Engineer: The target is 3-dehydroquinate dehydratase from Haematobacter: MTRLATVAYHAGQSPDGAILSAVRGLPGVRGYVQARREDGGLALLDVADGTLVPLGGPAGSGCRLDPAALDHAAAGLQAHLTPPPSLLVLNRFGDSEAAGFGFRPLLETAVEAGIPVLLAVADTRLALWLAYAGEMGETLPCSGEAVSAWAARLVVRS

The starting minibinder is: MSKNLEEFKEIFLEKLFIISEGEEKGMPPEEAREILKELIDVIAKNIDLLTKSQKRSIINILEVIGKQFGAEDVTKEQVEKLKKSL

Predicted complex (target, then binder):
């Protein structure tokens, strides 16, 4: 429970960059941040190996984000909970997650298992997050320094 | 996931995305209320497909969005129906 954090961000900030910079070099981290492909389409960036998983079509194609792609990526990440990672990065809590899809089932499984969890929440979805989570977890400012400080407080070294 | 639940998910998330982006983009309240009525119609037509967990999620969404747009009069009846069905 206490090992859950969200990175709250405004338009123009890069939570993905802040998270990635903070977890680089940490052993046993699994999961995703969001990225843009060369064609402007959305993708997930695997924090462990840097591969891109498409989430939708090219920019302007009308297929901004495919919910099935989110669900598929989250399901694929399920296999990496055994043995548990040191930290699970779950992209974002967005509309899919607010509705109970996407990364939300994995978030719940990980929290119940005591696996540390980190994800981003846009300010436009913060009210949805708070309605879901209540006082669960910690809200961090969108900076690599804040995320690194939080990660350092995880009980990993004790 | 059944084909009917998958279709519900796609329609629901499409409308939720439009509304969730709308406040920051200055969506007129009348437009927000109409999209919210459409969202509620989708929920009402599919309520028997929904688990308790999904109903709780939808209650949270309707309460947040209704408050954001001053449209609690639009969401109230559906929220009460969902709560009673838990």
């Amino acid at each position: 429970m206490t090992r859950l954090a969200t990175v709250a961000y405004h338009a123009g900030q890069s939570p993905d960059g802040a998270i990635l910079s903070a977890v680089r070099g940490l052993p046993g981290v699994r999961g995703y941040v969001q990225a843009r492909r060369e064609d402007g389409g959305l993708a997930l960036l695997d924090v462990a190996d840097g591969t891109l998983v498409p989430l939708g079509g090219p920019a302007g194609s009308g297929c901004r984000l495919d919910p099935a792609a989110l669900d598929h990526a989250a399901a694929g990440l399920q296999a990496h909970l055994t043995p548990p990672p040191s930290l699970l990065v779950l992209n974002r809590f967005g509309d899919s997650e607010a509705a109970g899809f996407g990364f939300r089932p994995l978030l719940e499984t990980a929290v119940e298992a005591g696996i540390p969890v980190l994800l981003a929440v846009a300010d436009t979805r913060l009210a949805l997050w708070l309605a879901y989570a209540g006082e669960m977890g910690e809200t961090l400012p969108c900076s690599g320094e804040a995320v690194s400080a939080w990660a350092a407080r995880l009980v990993v070294r004790s | 996931m059944s084909k009917n639940l998958e279709e519900f998910k796609e329609i629901f998330l499409e409308k939720l995305f439009i509304i969730s982006e709308g406040e920051e983009k200055g969506m007129p309240p009348e437009e927000a209320r109409e999209i919210l009525k459409e969202l509620i119609d989708v929920i009402a037509k599919n309520i028997d497909l929904l688990t308790k967990s999904q109903k709780r999620s939808i209650i949270n969404i309707l309460e947040v969005i209704g408050k954001q747009f001053g449209a609690e009069d639009v969401t109230k009846e559906q929220v009460e129906k969902l709560k009673k069905s838990l």

Analyst: All structures and binding outcomes here are computed predictions, not measurements.

Engineer: Binder M1 rests against target F101, while S57, in helix 3, touches target A99 and hydrogen-bonds to R104. Would M1D/S57D be a step backward?

Analyst: Yes, predicted binding worsens. D57 forms a salt bridge with R104, but D1 has no steady partner and the pose shifts. Either mutation could be responsible.

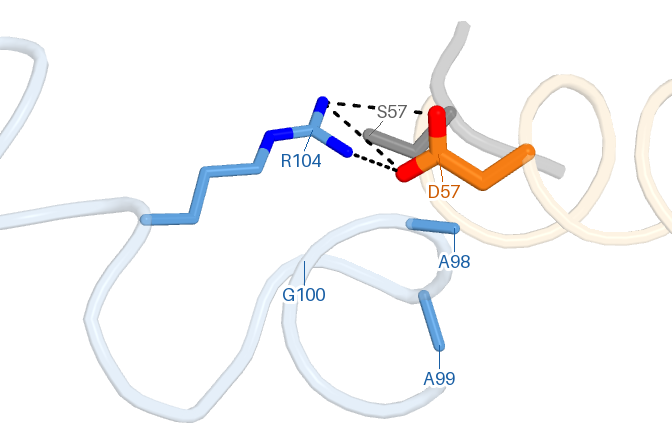
S57D beside target A99 and R104, with the old side chain gray, the new one orange and target residues blue. Each close-up shows one of several predicted models, with close polar atoms joined by dashes; the discussion ignores those that don't recur across predictions.

Engineer: K9, in binder helix 1, pairs with target D71 and leans on F101. Is K9A a stronger binder than the starting reference?

Analyst: No, it is predicted to be far weaker. Alanine touches target P67 and F101 but cannot form the salt bridge, which probably explains the loss.

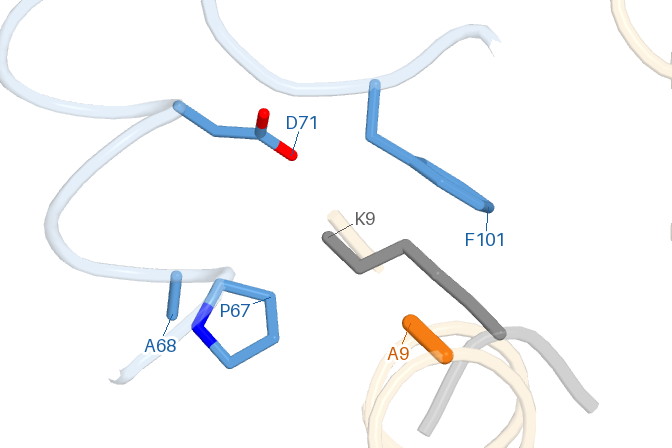
K9A with target P67, D71 and F101.

Engineer: Further along helix 1, L13 contacts target P67 and S96, and L16 contacts D95. Is binding impaired by L13Y/L16F?

Analyst: Yes, severely in the prediction, which yields no reliable pose. Two aromatic rings may be too bulky here, though their effects cannot be separated.

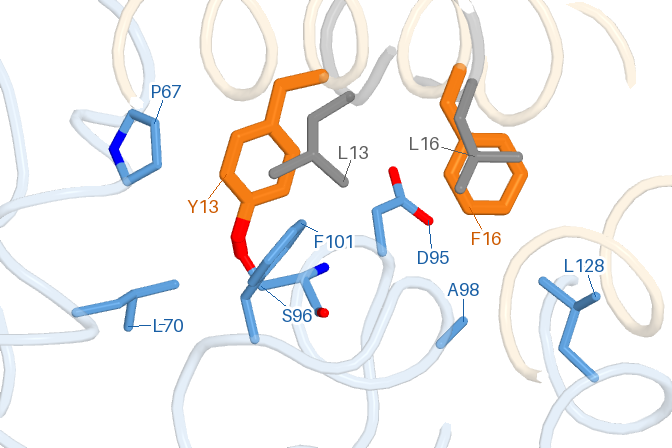
L13Y/L16F near target P67, D95 and S96.

Engineer: Also in helix 1, F17 lies against target R64, and E24 against T124. Describe how F17N/E24A binds.

Analyst: It is predicted to bind more tightly, and becomes the reference. N17 hydrogen-bonds to target R64 and D95, while A24 only grazes T124. An amide plausibly suits those charged neighbours better than a ring, but neither mutation is tested alone.

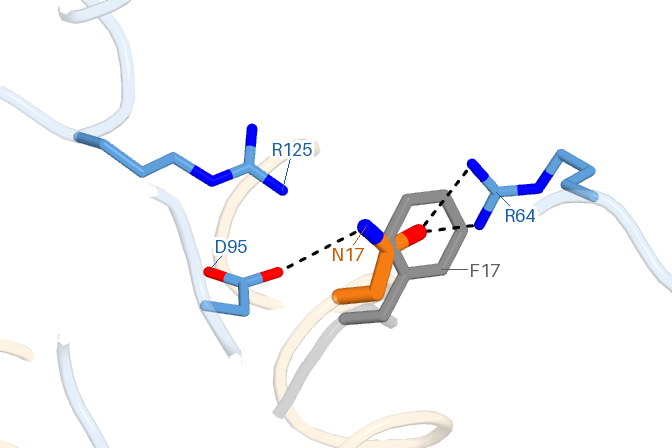
F17N among target R64, D95 and R125.

Engineer: Return to binder S57, which meets target A99 and R104. Characterise the outcome of S57G.

Analyst: Improved predicted binding, so it joins F17N/E24A in the reference. Glycine only brushes target A98 and R104, but binder L5 and F8 now reach target F101, and binder S53 hydrogen-bonds to target E108. Removing the side chain may let the binder settle more snugly.

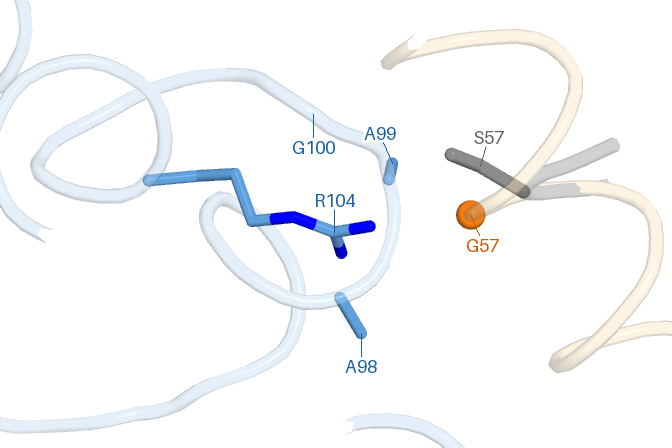
S57G beside target A98, A99 and R104.

Engineer: Take that S53, in helix 3, with its bond to target E108. Does S53E bind less well than the reference?

Analyst: Yes, less well in the model. Glutamate hardly reaches target R104, the pose shifts, and binder L5, F8 and F12 lose contacts. Swapping a hydrogen-bond donor for a negative charge near E108 is a likely cause.

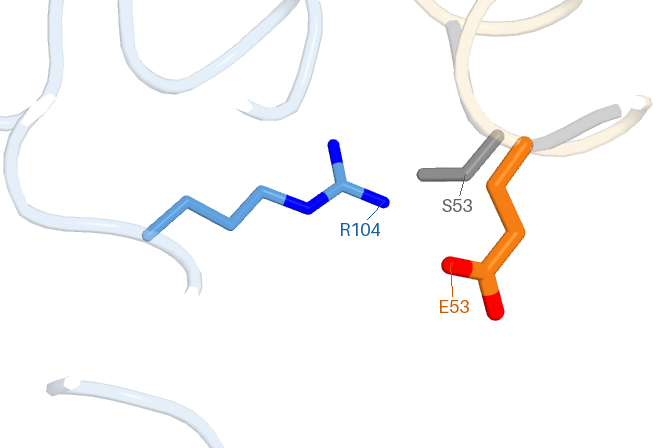
S53E near target R104, with the old binder overlaid on the new pose.

Engineer: S53 bonds to target E108, and binder V64, also in helix 3, sits against target A127 and L128. Would S53N/V64D be a step backward?

Analyst: Yes, modelled binding worsens. N53 keeps the hydrogen bond, but D64 touches only L128, and binder E21 loses its salt bridge to target R125. A charge on that nonpolar patch may be costly, although asparagine could also contribute.

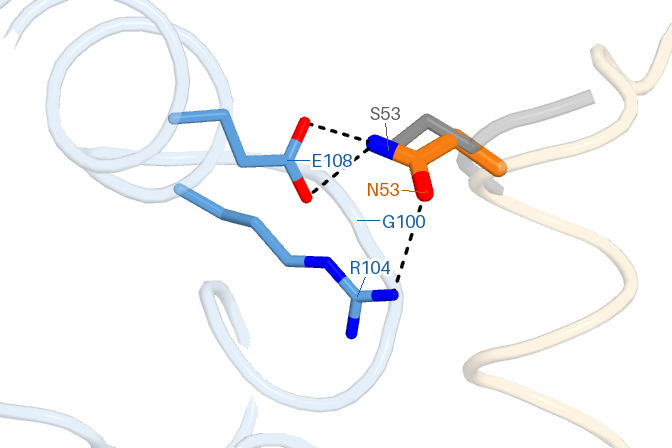
S53N with target G100, R104 and E108.

Engineer: Binder F8 touches target F101. K9 does too, besides pairing with D71 and hydrogen-bonding to the P67 backbone. Is F8Y/K9D stronger than the reference?

Analyst: No, far weaker by prediction. Y8 scarcely meets F101, D9 retains only that contact, and the pose moves. Aspartate could repel D71, though the tyrosine's share is unknown.

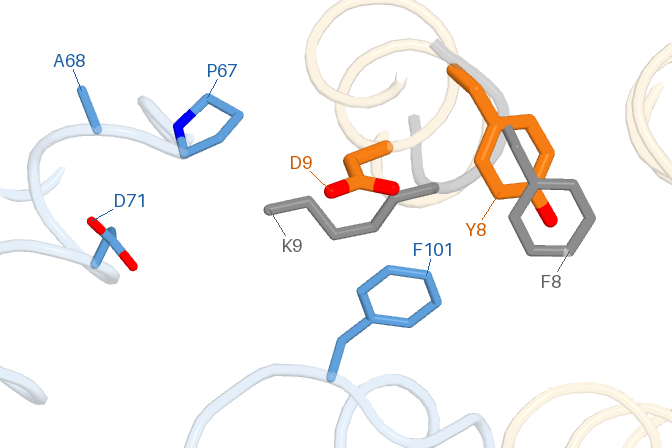
F8Y/K9D near target P67, D71 and F101.

Engineer: I61, in helix 3, nestles against target A98, A99 and L128. Is binding impaired by I61L?

Analyst: Yes, the prediction is worse. Leucine trades those partners for target D95 as the binder shifts. The two residues are equally large, so isoleucine's branching probably provides the fit.

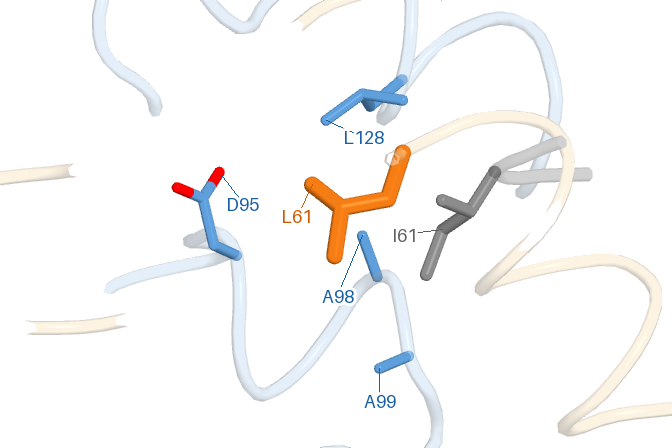
I61L among target D95, A98, A99 and L128.

Engineer: In helix 1, F12 contacts target A99, while S20 hydrogen-bonds to D95 and touches R125. Describe how F12M/S20R binds.

Analyst: It is expected to bind about as well as the reference, which stays. M12 reaches target A99 and F101. R20 forms a salt bridge with D95 but sits near the positive R125, which loses its pairing with binder E21. Gains and losses may cancel.

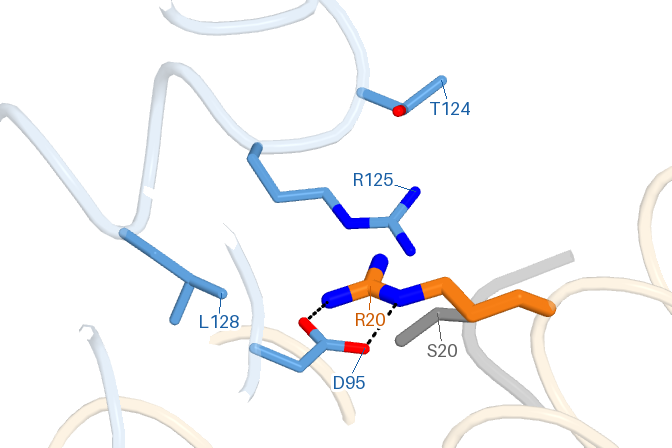
S20R with target D95 and R125, the old binder overlaid on the new pose.

Engineer: N60, in helix 3, rests on target A131. Characterise the outcome of N60Y.

Analyst: Greatly impaired predicted binding. Tyrosine still touches A131, while binder S53 loses its bond to target E108. The contacts do not explain so large a drop.

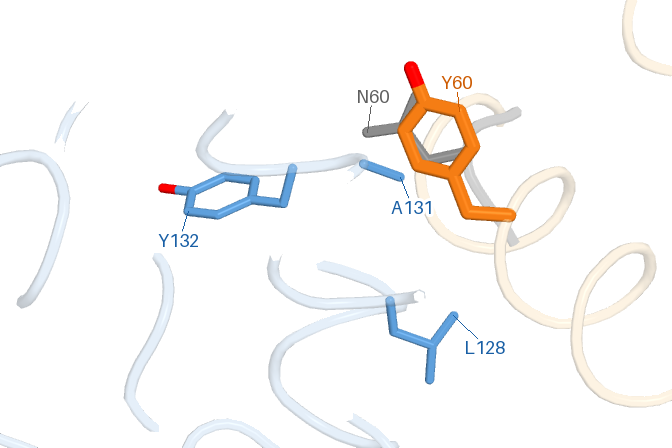
N60Y beside target L128, A131 and Y132.

Engineer: M1, at the binder's tip, and L5, in helix 1, both touch target F101. Does M1W/L5N bind less well?

Analyst: Yes, much less well in the model. W1 keeps the contact, but N5 has no steady partner. Losing leucine's nonpolar cover over F101 may matter, as may tryptophan's bulk.

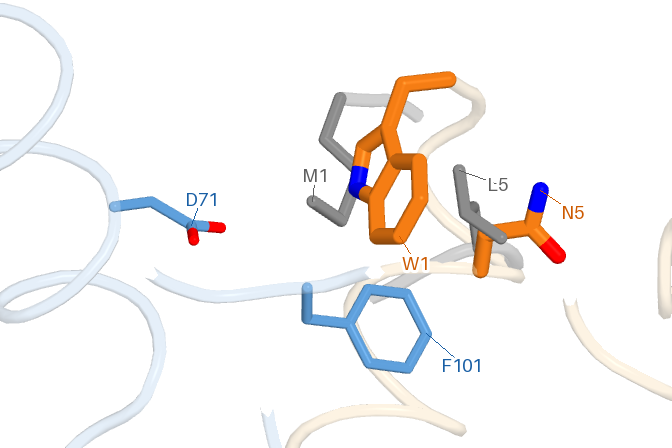
M1W/L5N near target D71 and F101.

Engineer: Binder K9 engages target P67, D71 and F101, and binder V64 meets target A127 and L128. Would K9M/V64Y be a step backward?

Analyst: Yes, a large predicted one. Y64 keeps both partners, and M9 still touches P67 and F101, but lysine's salt bridge and backbone hydrogen bond vanish. That echoes K9A, without clearing the tyrosine.

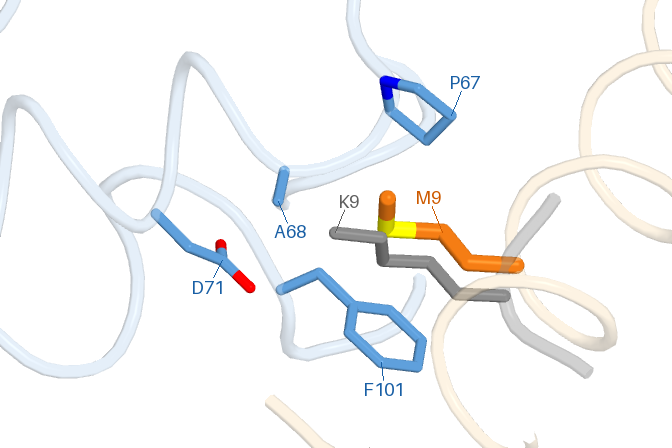
K9M with target P67, D71 and F101.

Engineer: K9 has those same partners, and binder L13 contacts target P67, D95 and S96. Is K9W/L13Y stronger than the reference?

Analyst: No, it is predicted to be far weaker, and its placement is too uncertain to read contacts from. Losing the charge and crowding helix 1 are both plausible causes.

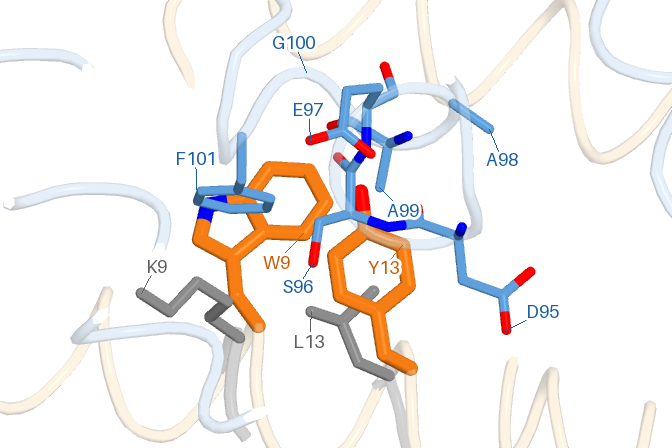
K9W/L13Y near target D95, S96 and F101, with the variant overlaid on the earlier pose.

Engineer: Is binding impaired by K9I alone, replacing the lysine that pairs with target D71?

Analyst: Yes, heavily, according to the model. Isoleucine touches target P67 and F101 but makes neither polar bond. Nonpolar contact apparently cannot replace the charged tip.

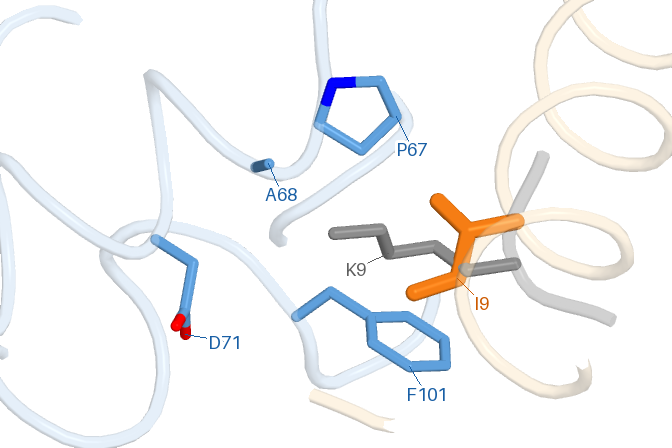
K9I with target P67, D71 and F101.

Engineer: Back at binder S53 and its hydrogen bond to target E108, describe how S53Y binds.

Analyst: Far more weakly than the reference, the model predicts. Tyrosine touches target G100, R104, P105 and E108 and bonds to the R104 backbone, yet loses the E108 hydrogen bond. Despite the added contacts, this site seems to prefer a small residue.

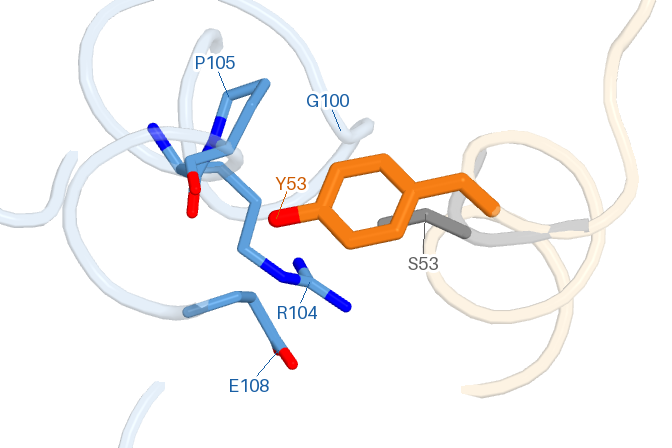
S53Y among target G100, R104, P105 and E108.

Engineer: Characterise K9V, again at the lysine spanning target P67, D71 and F101.

Analyst: Impaired predicted binding, though less drastically than with isoleucine. Valine touches P67 and F101 but, like the other replacements, offers D71 no positive charge. The contacts leave the milder loss unexplained.

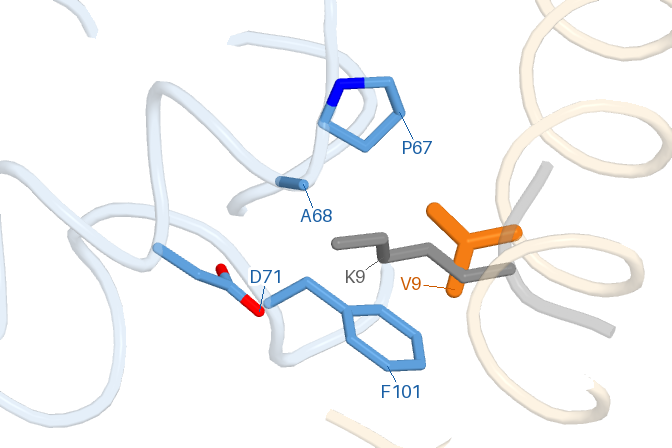
K9V with target P67, D71 and F101.

Engineer: Binder L13 sits against target P67, D95 and S96. Does L13R bind less well?

Analyst: Yes, far less well in the prediction. Arginine touches target L65 instead, the pose shifts, and binder M1 and L5 leave target F101. Together with the tyrosine candidates, this suggests little room for anything larger than leucine.

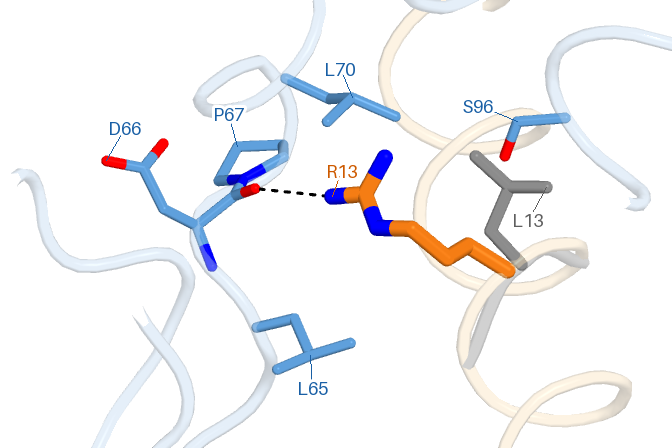
L13R near target L65, P67 and S96, with the old binder overlaid on the new pose.

Engineer: Which design is best overall?

Analyst: F17N/E24A/S57G, predicted to bind far better than the start, with a confidently modelled interface: MSKNLEEFKEIFLEKLNIISEGEAKGMPPEEAREILKELIDVIAKNIDLLTKSQKRGIINILEVIGKQFGAEDVTKEQVEKLKKSL

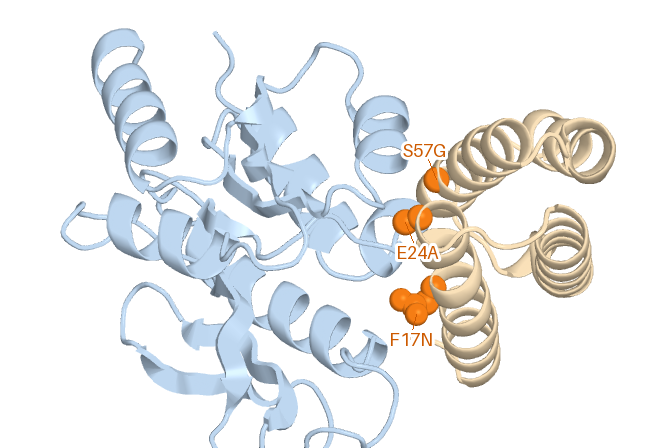
The final complex, with the target pale blue, the binder pale orange and changed side chains as orange spheres.

Engineer: What does this target want from a binder?

Analyst: The predictions favor lysine at binder position 9, reaching target D71 and the P67 backbone. They also favor nonpolar M1, L5 and F8 around target F101, leucine at 13 against target P67, and isoleucine at 61 against target A98, A99 and L128, with binder V64 alongside. In helix 3, small residues do best at two sites: glycine at 57, and serine at 53 bonding to target E108.

N17 and A24 are favored as a pair, although N17's hydrogen bonds are not evident in the final model. Positions 12 and 20 tolerate methionine and arginine together. The predictions argue against replacing K9, enlarging residues 13, 53 or 60, or putting a negative charge at 53, and even leucine is a poorer choice at 61.